# Redesigning a minibinder against a Chloroflexota phosphoesterase

The target was a phosphoesterase from a Chloroflexota bacterium.

Target sequence, possibly a single domain: MNQEVRIGVISDTHARTLGDLPNGILIALSDVDLIVHAGDFTEKAVLDGLRTLGEVKAVWGNMDSGELRRILPRHDLFTFGERRIGLIHGWGVPWGLAERVQKTFPGADIIIFGHSHEPTNRFIENTLLFNPGRARDSFGMITIGDTVQADIIRV

Starting binder sequence: NNGPLLTLAQMRYGHRWVRERADNLKDLARRRSAASEEQRQLILAGLRDLDRIAERAGRGVPASNARFKRLFAQARRRIERLIRQVN

The two are predicted to dock like this:
Amino acid sequence: MNQEVRIGVISDTHARTLGDLPNGILIALSDVDLIVHAGDFTEKAVLDGLRTLGEVKAVWGNMDSGELRRILPRHDLFTFGERRIGLIHGWGVPWGLAERVQKTFPGADIIIFGHSHEPTNRFIENTLLFNPGRARDSFGMITIGDTVQADIIRV
Amino acid sequence: NNGPLLTLAQMRYGHRWVRERADNLKDLARRRSAASEEQRQLILAGLRDLDRIAERAGRGVPASNARFKRLFAQARRRIERLIRQVN
């Protein structure tokens, strides 16, 4: 694979509109091949705004409205850049979450999650466990080519 | 069952996380709970789940740390009040 693709990753925006997000995030998300949101928007207007910037993969979180839960899945497994990507918000106590979500997607190359508000960027076995943190503090950038590169970017 | 004890960093982080989620749920309850029975039940489910999380976190606080034992108990009492207000 010679071509690289870039994924902008956010979670736990807890916002009413896209305009509530830091400008640095909005600029970064305008220049990626896919936007991923790991849940807790909490308003549909945030999702609608993200969709004006590009293609969005998203799941609902614990604080999302019934409306969002009807239009988004609870979890997702998809392929992008020839990598299998699991997406789930997360649940329960905020610590030890990476290990818990890892079990949800056997065979995934990348698992993206939120919930804890704690940025996470580490491998468990051959799977990247990635949490961008909460959007007011940080977001993620994942570049997929011959290898997977992942960064947490503070705002 | 008790599970492993929390470090001081985990206690600080966990209590802050619980408090912030309670604040978020209070705000959502104010905006959403009268809109429909579905929305009210989702808020209650979130509050009940947060209460379970705060209870489990409190069990992880070492017996020697009376301050964080009290802080998690206070968080639970606040969540219980919010549940009564939404119900």
């Amino acid at each position: 694979m010679n071509q690289e693709v870039r994924i902008g990753v956010i979670s736990d925006t807890h916002a009413r509109t896209l305009g509530d997000l830091p400008n640095g995030i909005l600029i970064a998300l305008s220049d990626v091949d896919l936007i991923v949101h790991a849940g807790d928007f909490t308003e549909k207007a945030v999702l609608d705004g993200l969709r004006t910037l590009g293609e969005v993969k998203a799941v609902w979180g614990n604080m999302d409205s019934g409306e969002l839960r009807r239009i988004l899945p609870r979890h997702d497994l998809f392929t992008f850049g020839e990598r299998r990507i699991g997406l789930i918000h997360g649940w329960g106590v905020p610590w030890g979450l990476a290990e818990r979500v890892q079990k949800t997607f056997p065979g995934a190359d990348i698992i993206i999650f939120g919930h804890s508000h704690e940025p996470t960027n580490r491998f468990i076995e051959n799977t990247l466990l990635f949490n961008p943190g909460r959007a007011r503090d940080s977001f993620g950038m994942i570049t997929i080519g011959d290898t997977v590169q992942a960064d947490i970017i503070r705002v | 069952n008790n599970g492993p004890l929390l470090t001081l960093a985990q206690m600080r982080y966990g209590h802050r996380w619980v408090r912030e989620r309670a604040d978020n749920l209070k705000d959502l309850a104010r905006r959403r709970s009268a809109a429909s029975e579905e929305q009210r039940q989702l808020i209650l489910a979130g509050l009940r789940d947060l209460d379970r999380i705060a209870e489990r976190a409190g069990r992880g606080v070492p017996a020697s740390n009376a301050r964080f034992k009290r802080l998690f108990a206070q968080a639970r009492r606040r969540i219980e009040r919010l549940i009564r207000q939404v119900n």

All structures and outcomes here were predicted by a model rather than measured, and real binding may differ.

## Arg21Gln + Arg31Tyr

In the binder's first helix, Arg21 formed a salt bridge with target Asp40 and lay against target Met63, while Arg31 paired with target Glu43. With both swapped, the mutant ranked far lower than the start, which remained the baseline. The model could not place it reliably. Removing two charges may have cost too much attraction, though either swap could have been responsible.

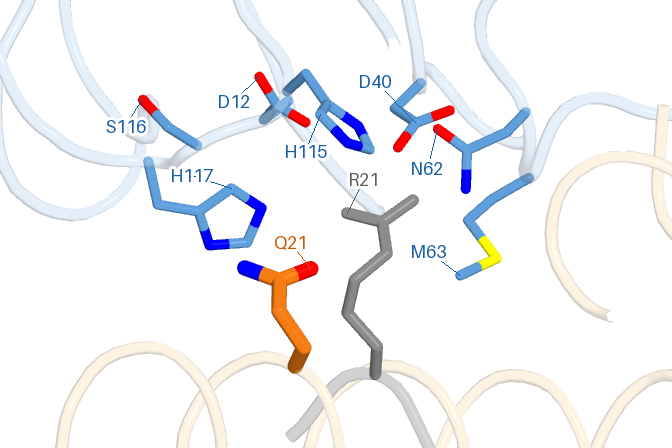
Arg21Gln near target Asp40, Asn62 and Met63, with the old side chain gray, the new one orange and target residues blue. The close-ups each come from a single predicted structure, whose polar contacts are dashed; the description keeps to bonds found in a majority of the models.

## Leu42Tyr + Ile53Leu

On the binder's second helix, Leu42 grazed target Ser65, Gly66 and Arg69, and Ile53 rested on target Gly92 and Val93. The modelled interface deteriorated. Tyr42 settled against target Gly66 and Arg69, but Leu53 kept only Gly92, and binder Arg32 lost its hydrogen bonds to the target backbone. Those losses may have outweighed new contacts along the first helix.

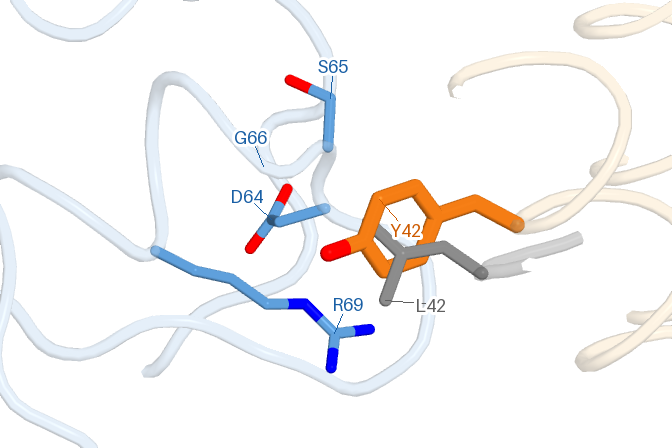
Leu42Tyr beside target Ser65, Gly66 and Arg69.

## Leu6Glu + Leu25Tyr

Binder Leu6, in a loop, leaned on target Trp95, and Leu25 met target Met63. Replacing them was computed to be highly unfavorable, and no dependable complex emerged. A carboxylate may suit the tryptophan ring poorly, or tyrosine may have crowded the methionine.

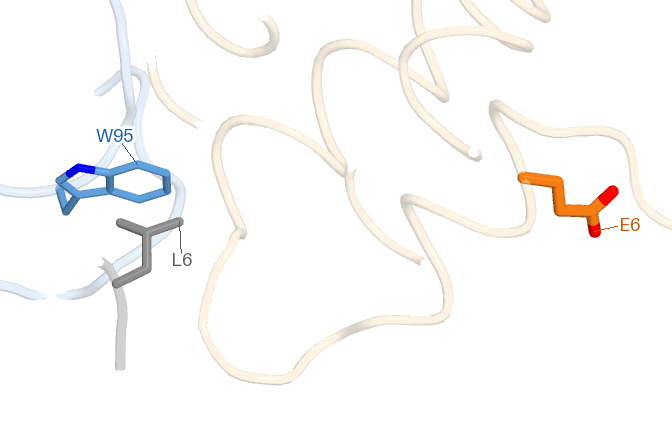
Leu6Glu by target Trp95, with the mutant overlaid on the baseline's pose.

## Tyr13Gln + Arg76Met

Binder Tyr13 touched target Pro94 and Glu118 and hydrogen-bonded to the backbone of Ser116. Arg76, in the binder's third helix, had no lasting partner. This mutant ranked higher and became the baseline.

Gln13 hydrogen-bonded to the backbone of target Pro94, and Met76 lay against target Gly92. Binder Glu20 also gained a hydrogen bond to target His117, although some other contacts disappeared. Both new side chains engaged the same target loop, so a better fit there is plausible, but neither can be credited alone.

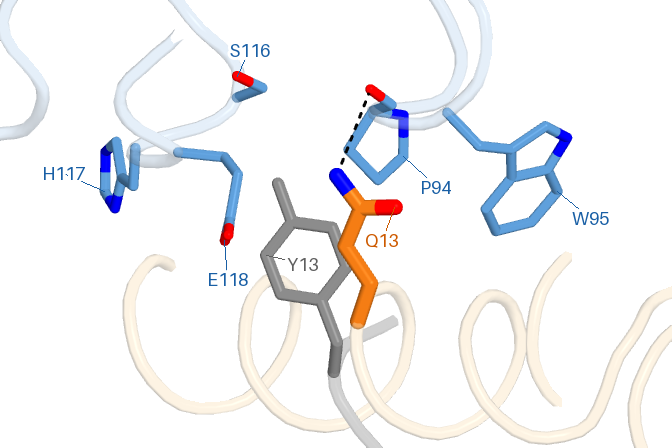
Tyr13Gln among target Pro94, Trp95, Ser116 and Glu118.

## Asn24Lys + Leu28His

Binder Asn24 hydrogen-bonded to target His14 and touched Met63, while binder Leu28 only brushed target Thr42, Glu43 and Met63. The modelled interface deteriorated sharply, leaving the binder's position uncertain. A long, positive lysine may be a poor match for this site, though the histidine could also have contributed.

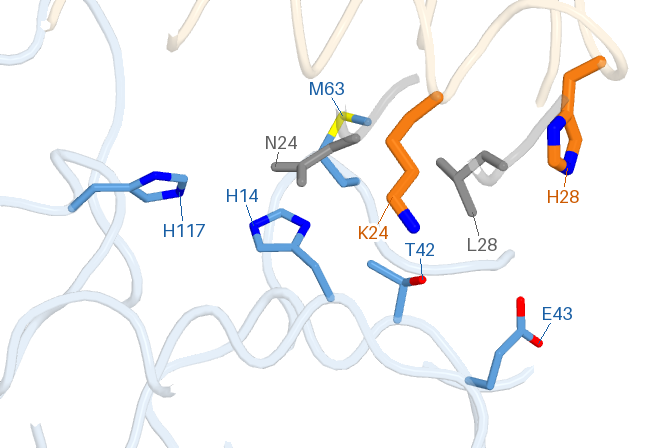
Asn24Lys + Leu28His near target His14, Thr42, Glu43 and Met63.

## Gly14Gln + Asn24Lys

Here the lysine swap beside target His14 was paired with a change at binder Gly14, which skimmed target Pro94 and Trp95. The mutant ranked far lower.

Lys24 still bonded to target His14, and Gln14 reached target Pro94. However, binder Gln10 and Gln13 lost packing against that loop, and Glu20 lost its hydrogen bond to target His117. Two large setbacks made Lys24 a suspect, although it was never tested alone.

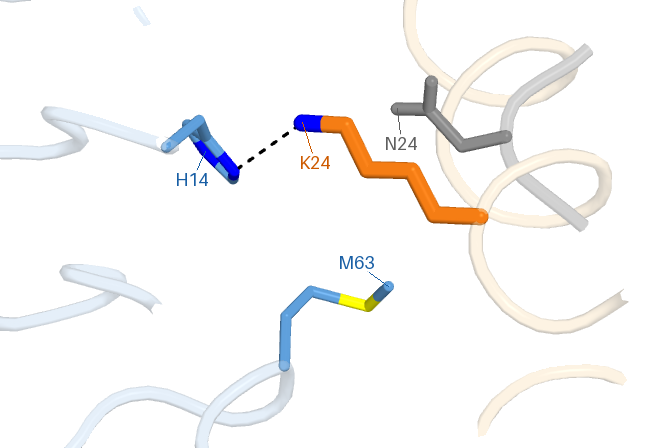
Asn24Lys beside target His14 and Met63, with the baseline binder overlaid on the new pose.

## Arg16Met + Arg21His

The binder's Arg16 and Arg21 formed salt bridges with target Glu118 and Asp40, respectively. Swapping both left the ranking essentially unchanged, and the baseline was kept. Met16 found no stable partner and His21 made only glancing contacts, while binder Gln13 picked up a hydrogen bond to Glu118. Neither salt bridge appeared essential.

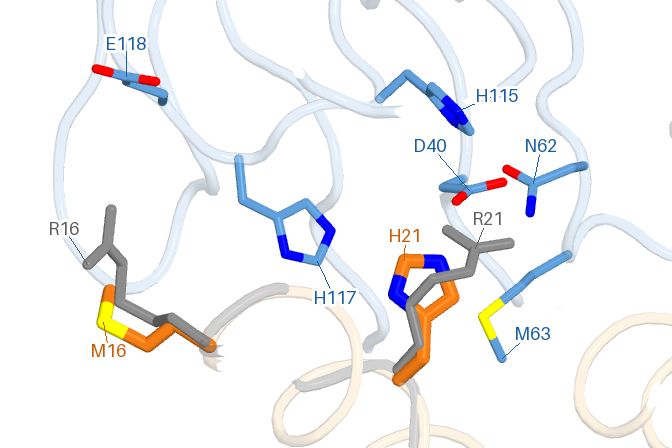
Arg16Met + Arg21His with target Asp40, Met63, His117 and Glu118.

## Leu6Tyr + Asn87Ala

Binder Leu6 sat against target Trp95, and the binder's terminal Asn87 lightly touched the target loop from Asn62 to Ser65. The pair of swaps was computed to be unfavorable. Tyr6 stayed on Trp95, Ala87 remained marginal, and binder Trp17 lost its packing against target His117. These modest changes did not clearly explain the result.

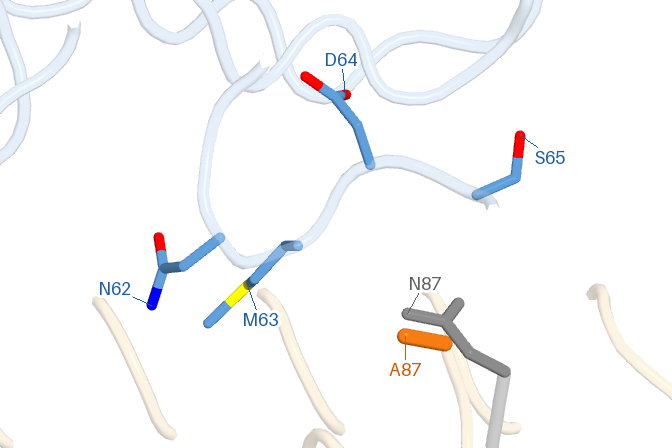
Asn87Ala by target Asn62, Met63, Asp64 and Ser65.

## Glu20Gly + Leu25Asp

Binder Glu20 held target His117 by a hydrogen bond and Arg134 by a salt bridge, and binder Leu25 bordered target Met63. This mutant ranked far below the baseline and had no trustworthy docked arrangement. Either swap could explain that: glycine removes the side chain and tends to loosen helices, while aspartate puts a charge into a hydrophobic contact.

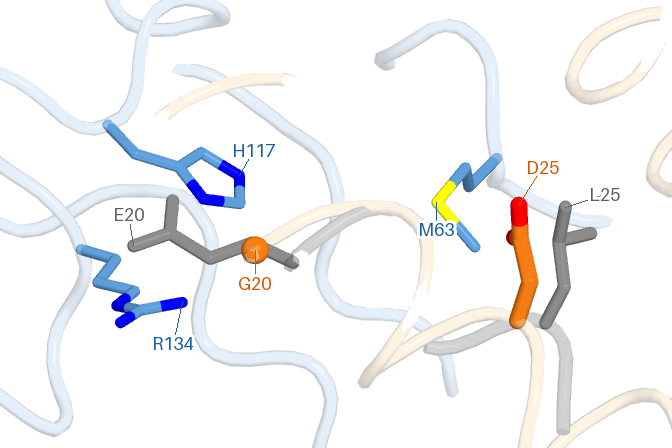
Glu20Gly + Leu25Asp with target Met63, His117 and Arg134.

## Gly14Phe + Arg31Gln

Binder Gly14 lay at the edge of target Pro94 and Trp95. Binder Arg31 paired with target Glu43, hydrogen-bonded to Thr42 and touched the target's own Arg16. The swaps were computed to be strongly unfavorable, and the model settled on no clear complex. Phenylalanine may have disturbed its neighbors, and glutamine could not supply the salt bridge. Both mutants lacking Arg31 had fared badly, suggesting that its charge mattered.

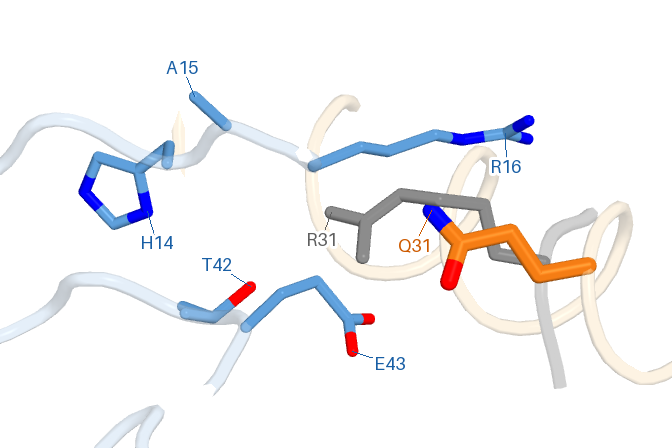
Arg31Gln near target Arg16, Thr42 and Glu43.

## Arg32Lys + Phe72Glu

Arg32, in a binder loop, also paired with target Glu43, while Phe72 on the third helix covered target Val93 and Trp95. The modelled interface deteriorated severely, with no reliable placement. Because lysine preserves the positive charge, the likelier cause was trading an aromatic ring for an acid on a hydrophobic patch.

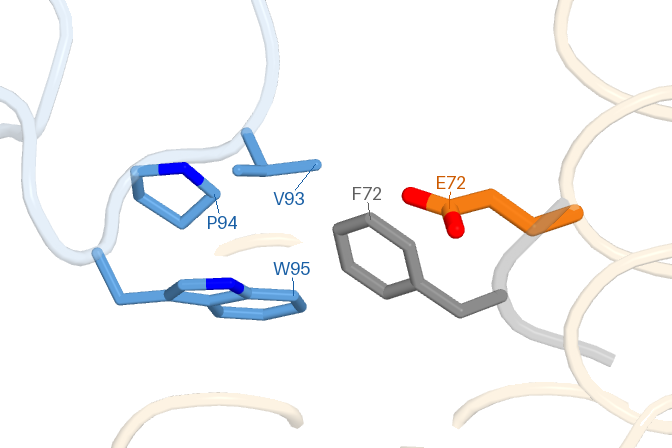
Phe72Glu by target Val93, Pro94 and Trp95, with the mutant superimposed on the baseline's pose.

## Arg16Lys + Arg32Phe

Binder Arg16 had a salt bridge to target Glu118, as Arg32 did to target Glu43. With these swaps the design ranked much lower, and its position could not be predicted with confidence. Arg16 had already been replaced without evident cost, which pointed toward the uncharged ring at position 32.

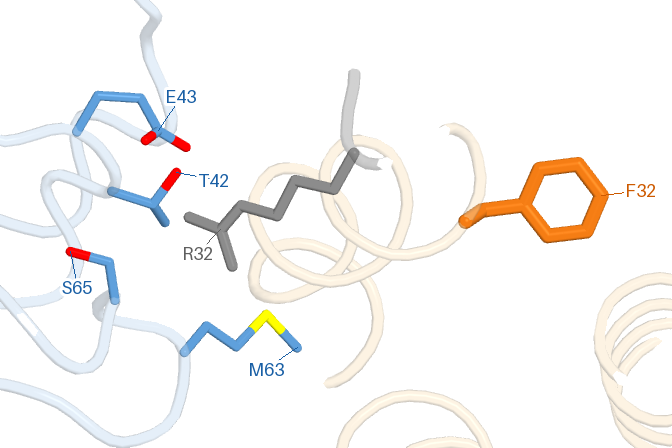
Arg32Phe near target Thr42, Glu43 and Ser65, with the mutant laid over the baseline's pose.

## Arg21Glu + Asn24Asp

Binder Arg21 paired with target Asp40, Asn24 bonded to target His14, and both touched target Met63. The modelled interface improved, and this mutant became the baseline.

Asp24 kept the asparagine's contacts and added a salt bridge to target Arg136. Glu21 hydrogen-bonded to target Asn62 and His117, despite sitting near the like charge of Asp40. Binder Asn87 also gained a bond to the backbone of Met63. The new polar contacts probably outweighed any repulsion, though the two swaps were not separated. The nearby Arg136 might also explain the trouble with lysine at position 24.

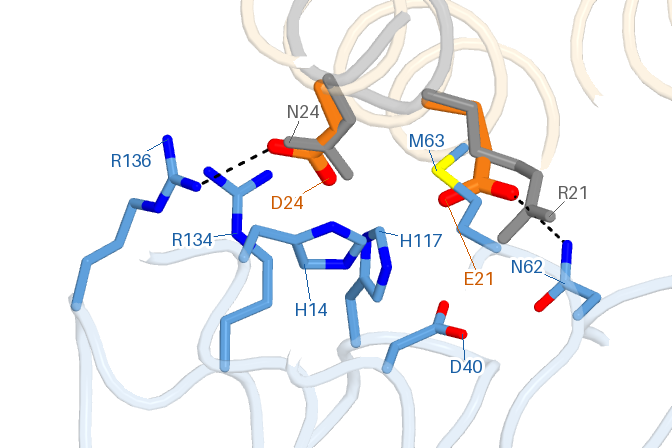
Arg21Glu + Asn24Asp among target His14, Asp40, Asn62, His117 and Arg136.

## Gln13Phe + Asp24Thr

Binder Gln13 bonded to the backbone of target Pro94, and Asp24 engaged target His14, Met63 and Arg136. Changing them was computed to be unfavorable. Phe13 lay against target Pro94, Trp95 and Glu118, and Thr24 still touched His14 and Met63, but the hydrogen bonds and salt bridge were gone. Packing alone apparently could not replace them.

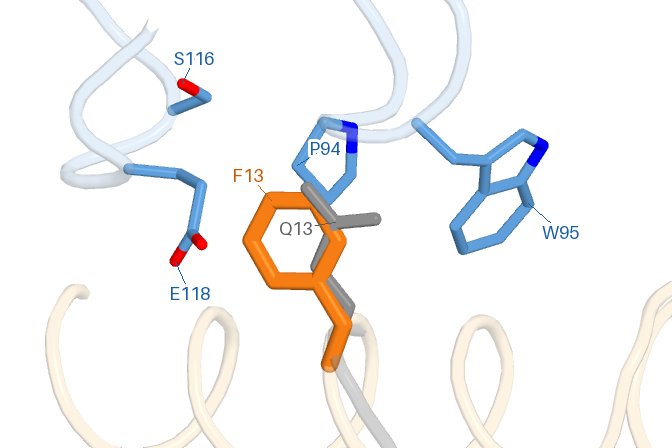
Gln13Phe beside target Pro94, Trp95 and Glu118.

## Gly14Trp + Ile83Ser

Binder Gly14 scarcely reached target Pro94 and Trp95, while Ile83 on the third helix rested against target Asn62 and Met63. The mutant ranked lower.

Trp14 spread across target Pro94, Trp95 and Glu118, and Ser83 bonded to the backbone of Asn62. As with glutamine at position 14, binder Gln10 and Gln13 lost contacts. Added bulk may have displaced those neighbors, although losing the isoleucine's packing could also have mattered.

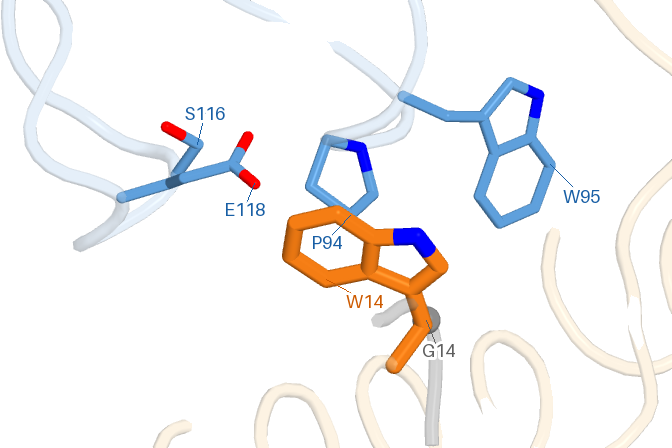
Gly14Trp with target Pro94, Trp95, Ser116 and Glu118.

## Glu20Asp + Arg32Tyr

Binder Glu20 linked target His117 and Arg134, and binder Arg32 paired with target Glu43. After these swaps, the modelled interface deteriorated. The shorter Asp20 retained the glutamate's interactions, whereas Tyr32 had no consistent contact with the target. The missing salt bridge to Glu43 was therefore the more likely cause.

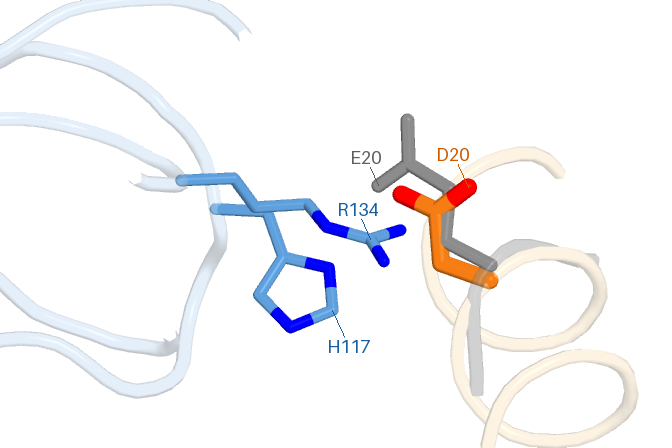
Glu20Asp beside target His117 and Arg134.

## The best design and what the target wants

The best design overall carried Tyr13Gln + Arg21Glu + Asn24Asp + Arg76Met. It ranked higher than the start, and its interface was predicted with confidence.

Final binder sequence: NNGPLLTLAQMRQGHRWVREEADDLKDLARRRSAASEEQRQLILAGLRDLDRIAERAGRGVPASNARFKRLFAQAMRRIERLIRQVN

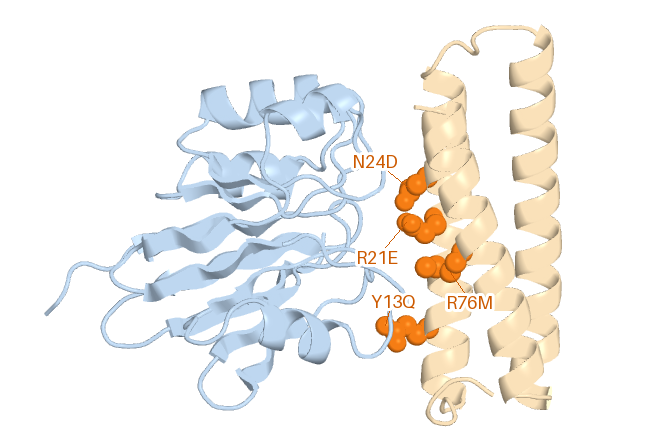
The final complex, with the target pale blue, the binder pale orange and side chains that differ from the start as orange spheres.

Because every mutant carried two swaps, preferences at single positions remain inferences. The predictions favored hydrophobic cover for the target loop from Gly92 to Trp95, supplied by binder Leu6, Phe68, Phe72 and Met76. Binder Gln10 and Gln13 joined them, the latter with a hydrogen bond to the loop's backbone. Nonpolar Leu25 and Ile83 flanked target Met63, and binder Trp17, never swapped, lay against target Pro94 and His115 to His117.

For the polar contacts, the predictions favored acids at binder positions 20, 21 and 24, facing target His14, Asn62, His117, Arg134 and Arg136. They also favored keeping arginines at binder positions 31 and 32, opposite target Glu43.

The same predictions argued against bulk at binder position 14, lysine at 24, acids at the hydrophobic positions 6, 25 and 72, and giving up the charges at 20, 24, 31 or 32.